User: The target is a DUF995 domain-containing protein from Rhodobacterales.

Target sequence: MRTLAVVTLCLCTGMARAEAPLSAEAFDALTLGRTMTWAEFGQVYGVEQYLPDRRVRWTVLGDDCKTGHWYAEGPAICFLYDDRLDPVCWEITQSGTGLLARHTASPPDAAPVVIVETSEPMACFGPEVGA

Starting minibinder: MTLFKIKGLSRREKRRLGRKVVKALKEEFGRDFDFKVNKKGDLFIYDAENGDYPYRSFTLWKSEYEFVQKVINQ

All structures and outcomes here are predictions, with no experiment behind them. What does R56P do to the binder?

Expert: It is far superior to the start by the score and is carried forward. The binder's loop residue Arg56 lies against the target's Trp38, Tyr45, Trp58, Phe79 and Trp90, with a salt bridge to Glu48 and a hydrogen bond to Tyr81. Proline touches only Trp38, Trp58 and Tyr81. Its compact ring may suit this aromatic patch better than a long, charged side chain, while also steadying the loop.

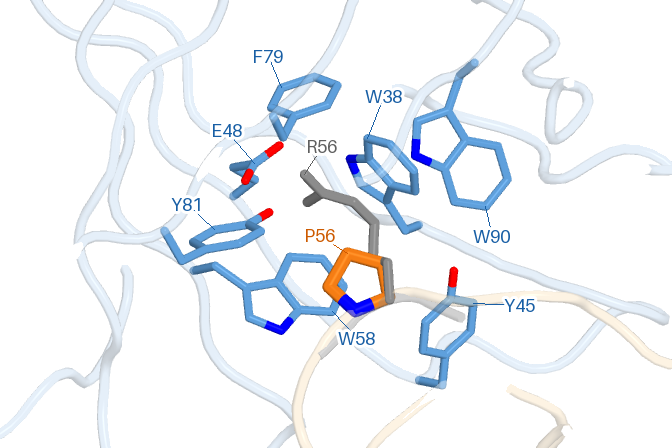
R56P, with the old side chain gray, the new one orange, and target residues including Trp38, Trp58 and Tyr81 blue. Only one of the repeated predictions is pictured each time, with dashes for its possible hydrogen bonds; only those that persist from model to model count as bonds in the text.

User: What about Y55E, next door?

Expert: By the score, this mutant is far inferior to the best design so far. The binder's Tyr55 rests against the target's Lys66, Tyr81, Asp83 and Arg84 and hydrogen-bonds to Asp83. Glutamate forms salt bridges with Lys66 and Arg84, but these apparently cannot offset losing the ring and placing a negative charge near Asp83.

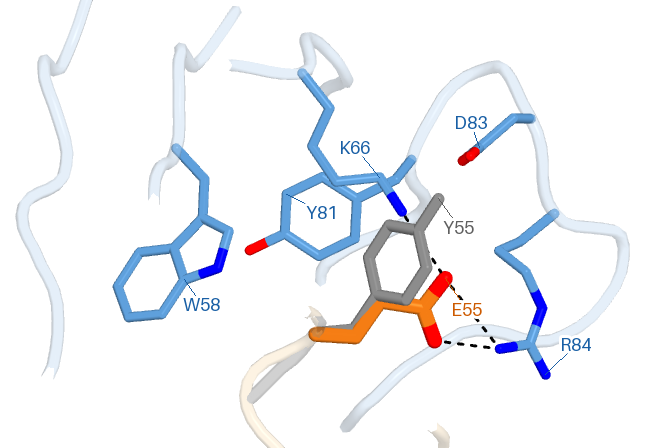
Y55E beside the target's Lys66, Tyr81, Asp83 and Arg84.

User: How does L3F/Y53L fare?

Expert: The pair is far inferior. Beforehand, Leu3 in the binder's first strand contacts the target's Tyr45, while the binder's loop residue Tyr53 meets the target's Val60 and hydrogen-bonds to Asp63. The mutant cannot be placed reliably on the target, and neither change can be blamed alone.

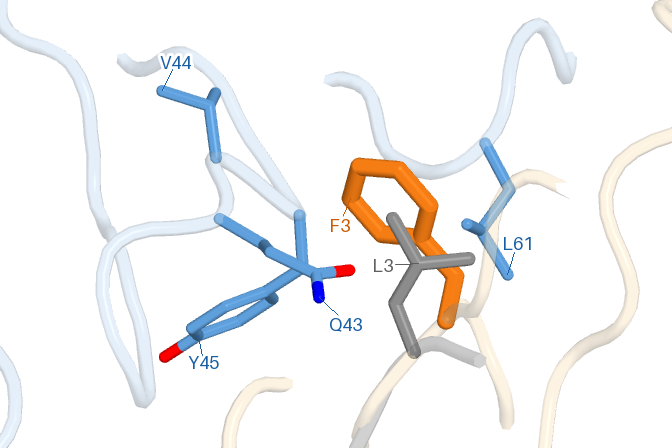
L3F with the target's Gln43, Val44 and Tyr45.

User: And F58L?

Expert: It is superior by the score and joins Pro56 in the best design so far. Both side chains at this loop position touch the target's His103, Ala105 and Ser106, so leucine may simply fit more easily. Among the shifts elsewhere, the binder's Met1 gains a backbone hydrogen bond to the target's Glu40.

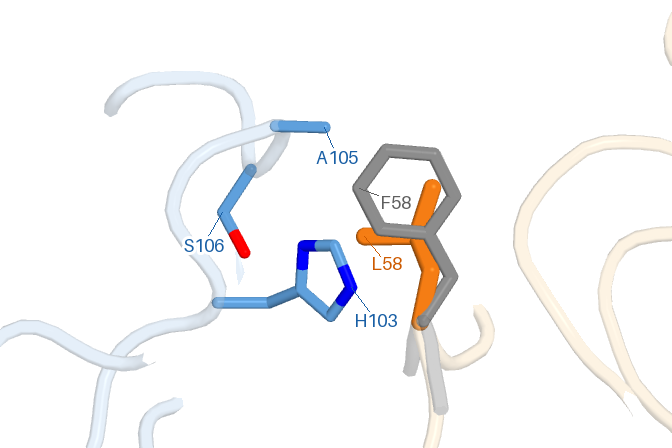
F58L beside the target's His103, Ala105 and Ser106.

User: What happens with P56I?

Expert: The result is far inferior. Isoleucine gives up proline's contacts with the target's Trp38, Trp58 and Tyr81 and meets Val88 and His103 instead. Being hydrophobic seems insufficient here.

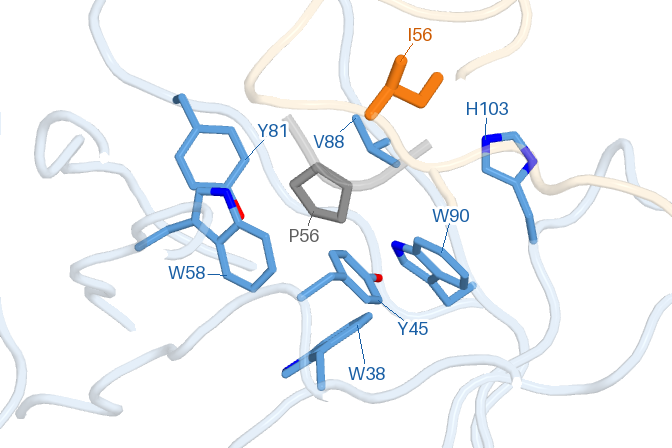
P56I among the target's Trp38, Trp58, Tyr81, Val88 and His103.

User: How about L3K?

Expert: That change is inferior by the score. The binder's Leu3 lies against the target's Gln43 and Tyr45. Lysine keeps Tyr45 and hydrogen-bonds to the backbone of Val44, but loses Gln43. The new bond probably does not repay the loss of leucine's nonpolar fit.

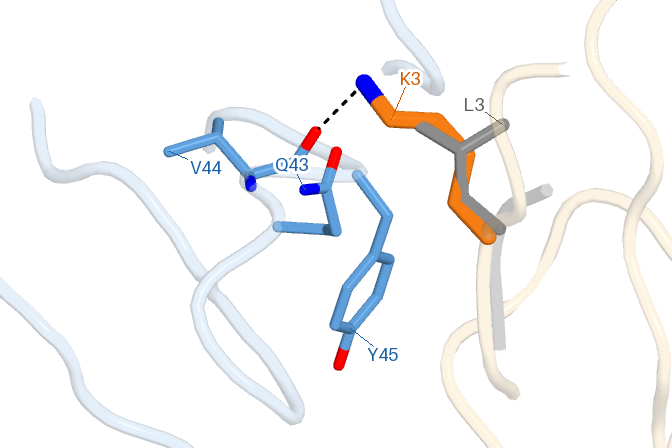
L3K next to the target's Gln43, Val44 and Tyr45.

User: What does Y53H do?

Expert: It is inferior by a wide margin. Histidine touches the target's Arg84, abandoning tyrosine's contacts with Val60 and Asp63, including the hydrogen bond. The shorter side chain probably cannot span that site.

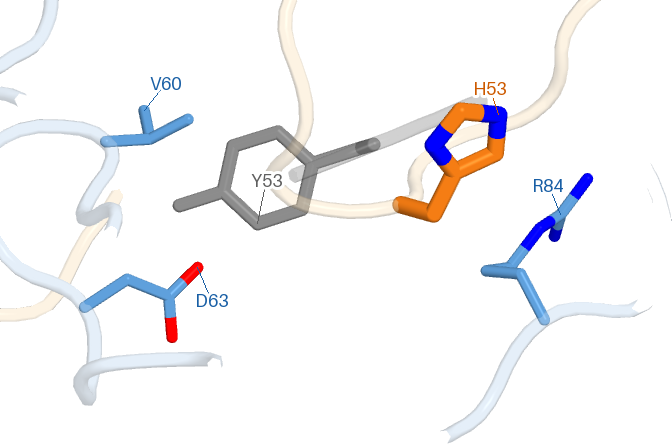
Y53H with the target's Val60, Asp63 and Arg84.

User: And P54Q/Y65I?

Expert: The score rates this mutant far inferior. The binder's loop residue Pro54 normally sits against the target's Val60 and Lys66, with a backbone hydrogen bond to Trp58. Tyr65, in the binder's second helix, meets the target's Phe41. With both replaced, no dependable binding arrangement is predicted, leaving no new contacts to interpret.

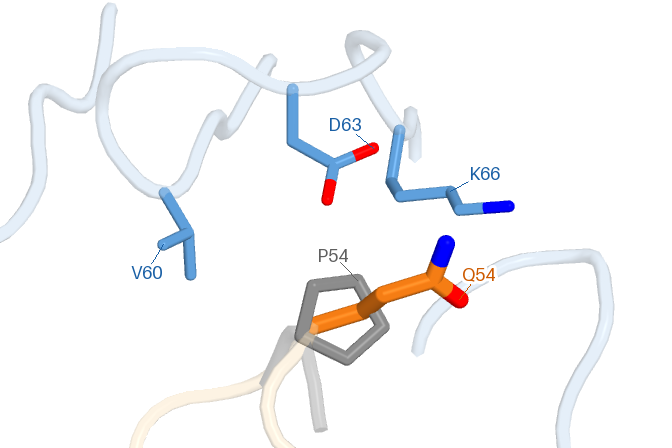
P54Q near the target's Val60, Asp63 and Lys66.

User: What about Y65I alone?

Expert: It too is far inferior. Isoleucine still reaches the target's Phe41, but the binder's Thr2 loses that contact and Met1 loses its backbone bond to the target's Glu40. Phe41 may prefer an aromatic partner. Since this change is so costly alone, the effect of P54Q stays unknown.

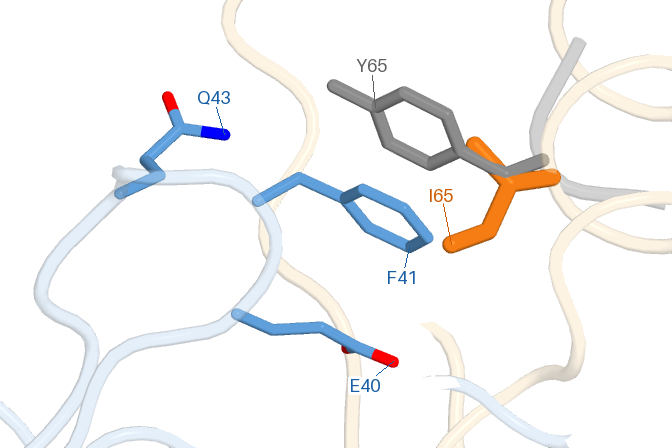
Y65I beside the target's Glu40, Phe41 and Gln43.

User: How does Y55L compare?

Expert: By the score, it is far inferior. Leucine keeps the target's Tyr81 and Arg84 and adds Val88, but loses Lys66 and the hydrogen bond to Asp83. Together with Y55E, this suggests the site favors both tyrosine's ring and its hydroxyl.

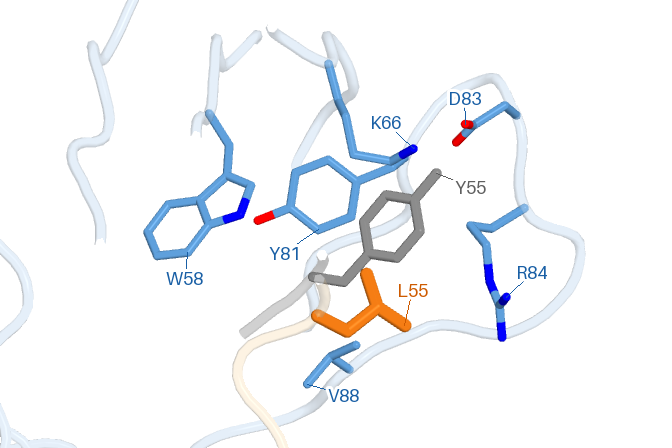
Y55L among the target's Lys66, Tyr81, Asp83, Arg84 and Val88.

User: And F44M?

Expert: This mutant is inferior. Phe44, in the binder's third strand, presses against the target's Val60, whereas methionine only grazes Val60 and Tyr45. A rigid ring probably covers the valine better, and contacts gained elsewhere do not make up the difference.

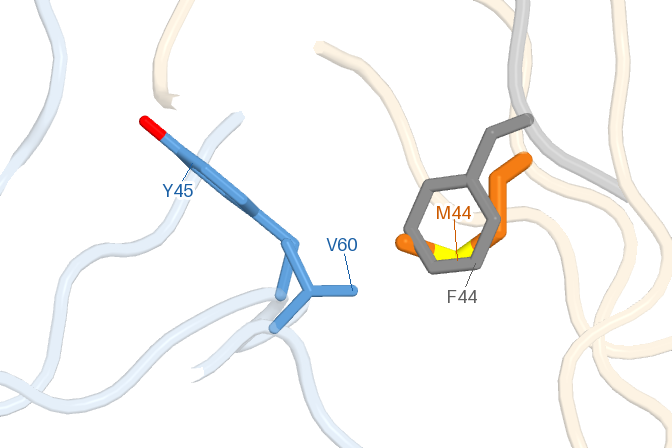
F44M with the target's Tyr45 and Val60.

User: What comes of Y53D?

Expert: It comes out far inferior by the score. Aspartate forms a salt bridge with the target's Arg84 but, like histidine, loses Val60 and Asp63. The binder's Met1 and Leu3 also leave the target's Tyr45. A charge pair appears to be a poor trade for tyrosine's fit.

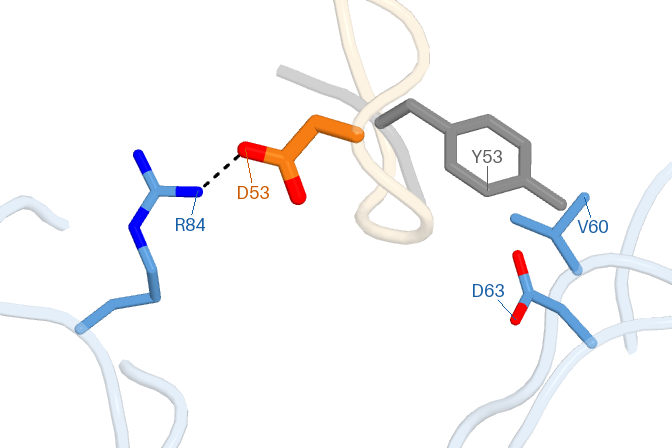
Y53D near the target's Val60, Asp63 and Arg84.

User: How about P56V?

Expert: Valine is far inferior to proline here. It loses the target's Trp38, Trp58 and Tyr81 and merely brushes Val88, while the binder's Pro54 loses the target's Lys66. With arginine and isoleucine also trailing, proline's ring shape and backbone constraint are the likely advantage.

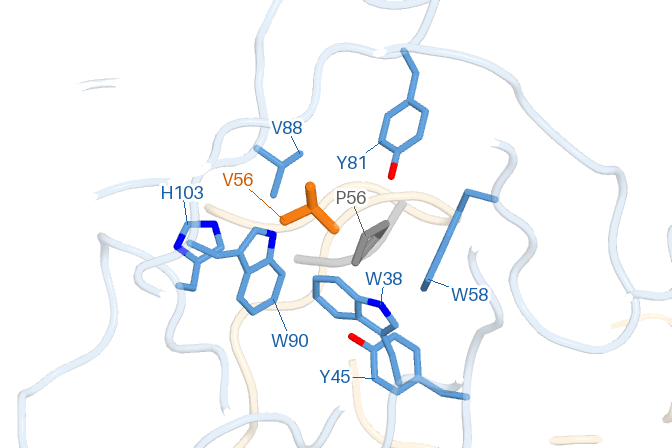
P56V among the target's Trp38, Trp58, Tyr81 and Val88.

User: What does D52E/L58M do?

Expert: The pair is superior by the score, and both changes are carried forward. In the binder's loop, Glu52 keeps aspartate's salt bridge to the target's Arg84, and Met58 keeps leucine's contacts with the target's His103, Ala105 and Ser106. The binder's Tyr55 and Thr59 gain packing against the target's Asp83 and Phe41, respectively. Longer, flexible side chains may let the loop settle better, but neither change can be credited alone.

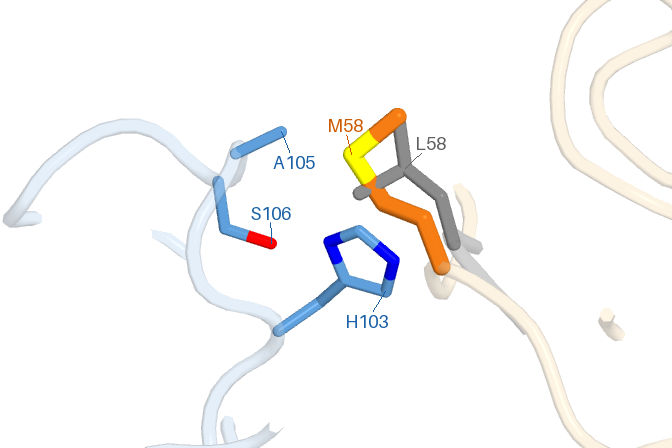
L58M beside the target's His103, Ala105 and Ser106.

User: And N38R?

Expert: It is inferior to the best design so far. Asn38, in the binder's second strand, only skims the target's Val60 and Asp63. Arginine adds a hydrogen bond to the backbone of the target's Leu61, while the binder's Leu3 loses its backbone bond to the target's Gln43. That exchange does not clearly explain the result.

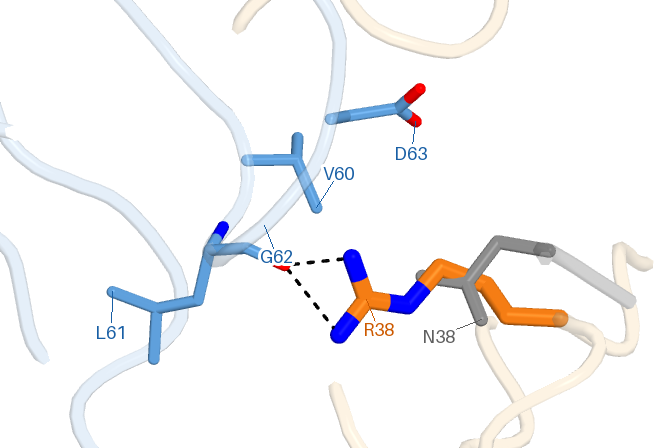
N38R with the target's Val60, Leu61 and Asp63.

User: How does Y53L/P54W fare?

Expert: The score puts it as far inferior. The binder's Tyr53 and Pro54 both contact the target's Val60 and hydrogen-bond to Asp63 and Trp58, respectively, but the mutant has no trustworthy placement. Losing the hydroxyl or swapping proline for a bulky residue could each disturb the loop.

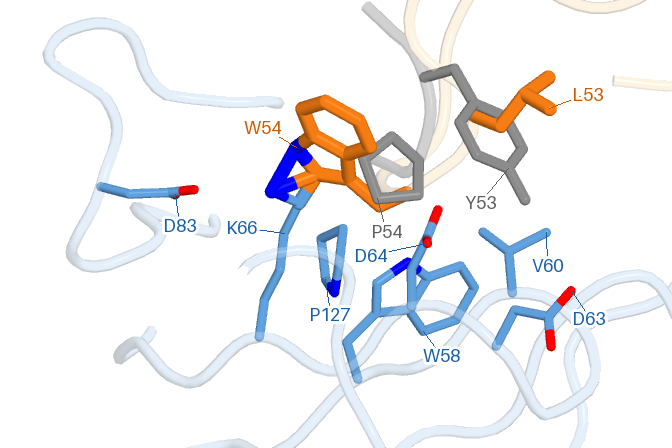
Y53L/P54W near the target's Trp58, Val60, Asp63 and Lys66.

User: What about M1G?

Expert: This change is inferior by a large margin. Glycine removes the side chain with which the binder's N-terminus touches the target's Tyr45. The binder's Gly1 and Thr2 gain backbone hydrogen bonds to the target's Glu40, while its Leu3 loses one to the target's Gln43. Methionine's packing seems worth more than the added bonds.

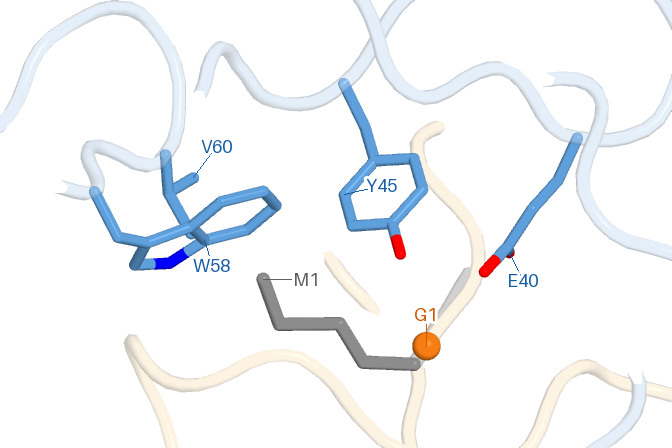
M1G with the target's Glu40 and Tyr45.

User: And P54M?

Expert: It is far inferior by the score. Methionine keeps the backbone hydrogen bond to the target's Trp58 and the contact with Lys66, but trades Val60 for Asp63. The binder's Leu3, Tyr55 and Thr59 also lose contacts, suggesting that proline helps position the wider interface.

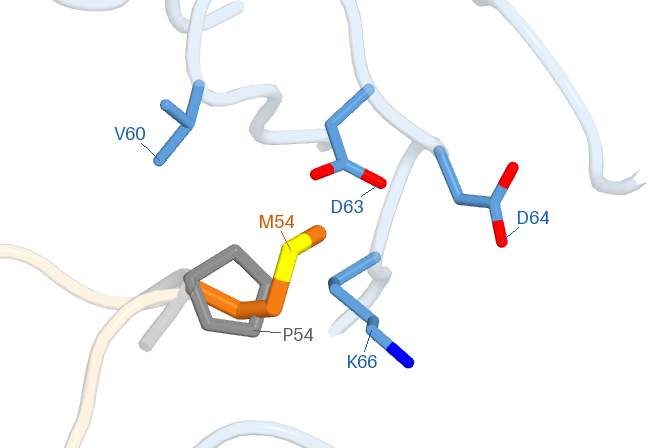
P54M beside the target's Val60, Asp63 and Lys66.

User: Which design is best overall, and what does this target want from a binder?

Expert: The best carries D52E/R56P/F58M. It is far superior to the start by the score, and its interface is predicted with confidence.

Its sequence: MTLFKIKGLSRREKRRLGRKVVKALKEEFGRDFDFKVNKKGDLFIYDAENGEYPYPSMTLWKSEYEFVQKVINQ

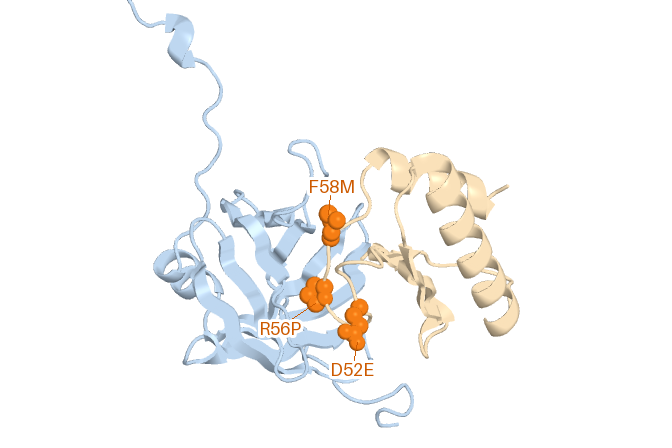
The whole final complex, with the target pale blue, the binder pale orange and the D52E/R56P/F58M side chains as orange spheres.

The predictions favor a binder loop built on Tyr53, Pro54, Tyr55 and Pro56. The tyrosines combine ring packing with hydrogen bonds to the target's Asp63 and Asp83. The first proline covers the target's Val60, and the second fits against its Trp38, Trp58 and Tyr81. Flanking these, the favored combination is an acidic residue at binder position 52, facing the target's Arg84, and leucine or methionine rather than phenylalanine at position 58.

Farther out, the predictions favor nonpolar side chains at binder positions 1 and 3 against the target's Tyr45, and aromatic rings at 44 and 65 against the target's Val60 and Phe41. They disfavor replacing the loop's prolines or tyrosines, and giving up close packing for an extra salt bridge or hydrogen bond.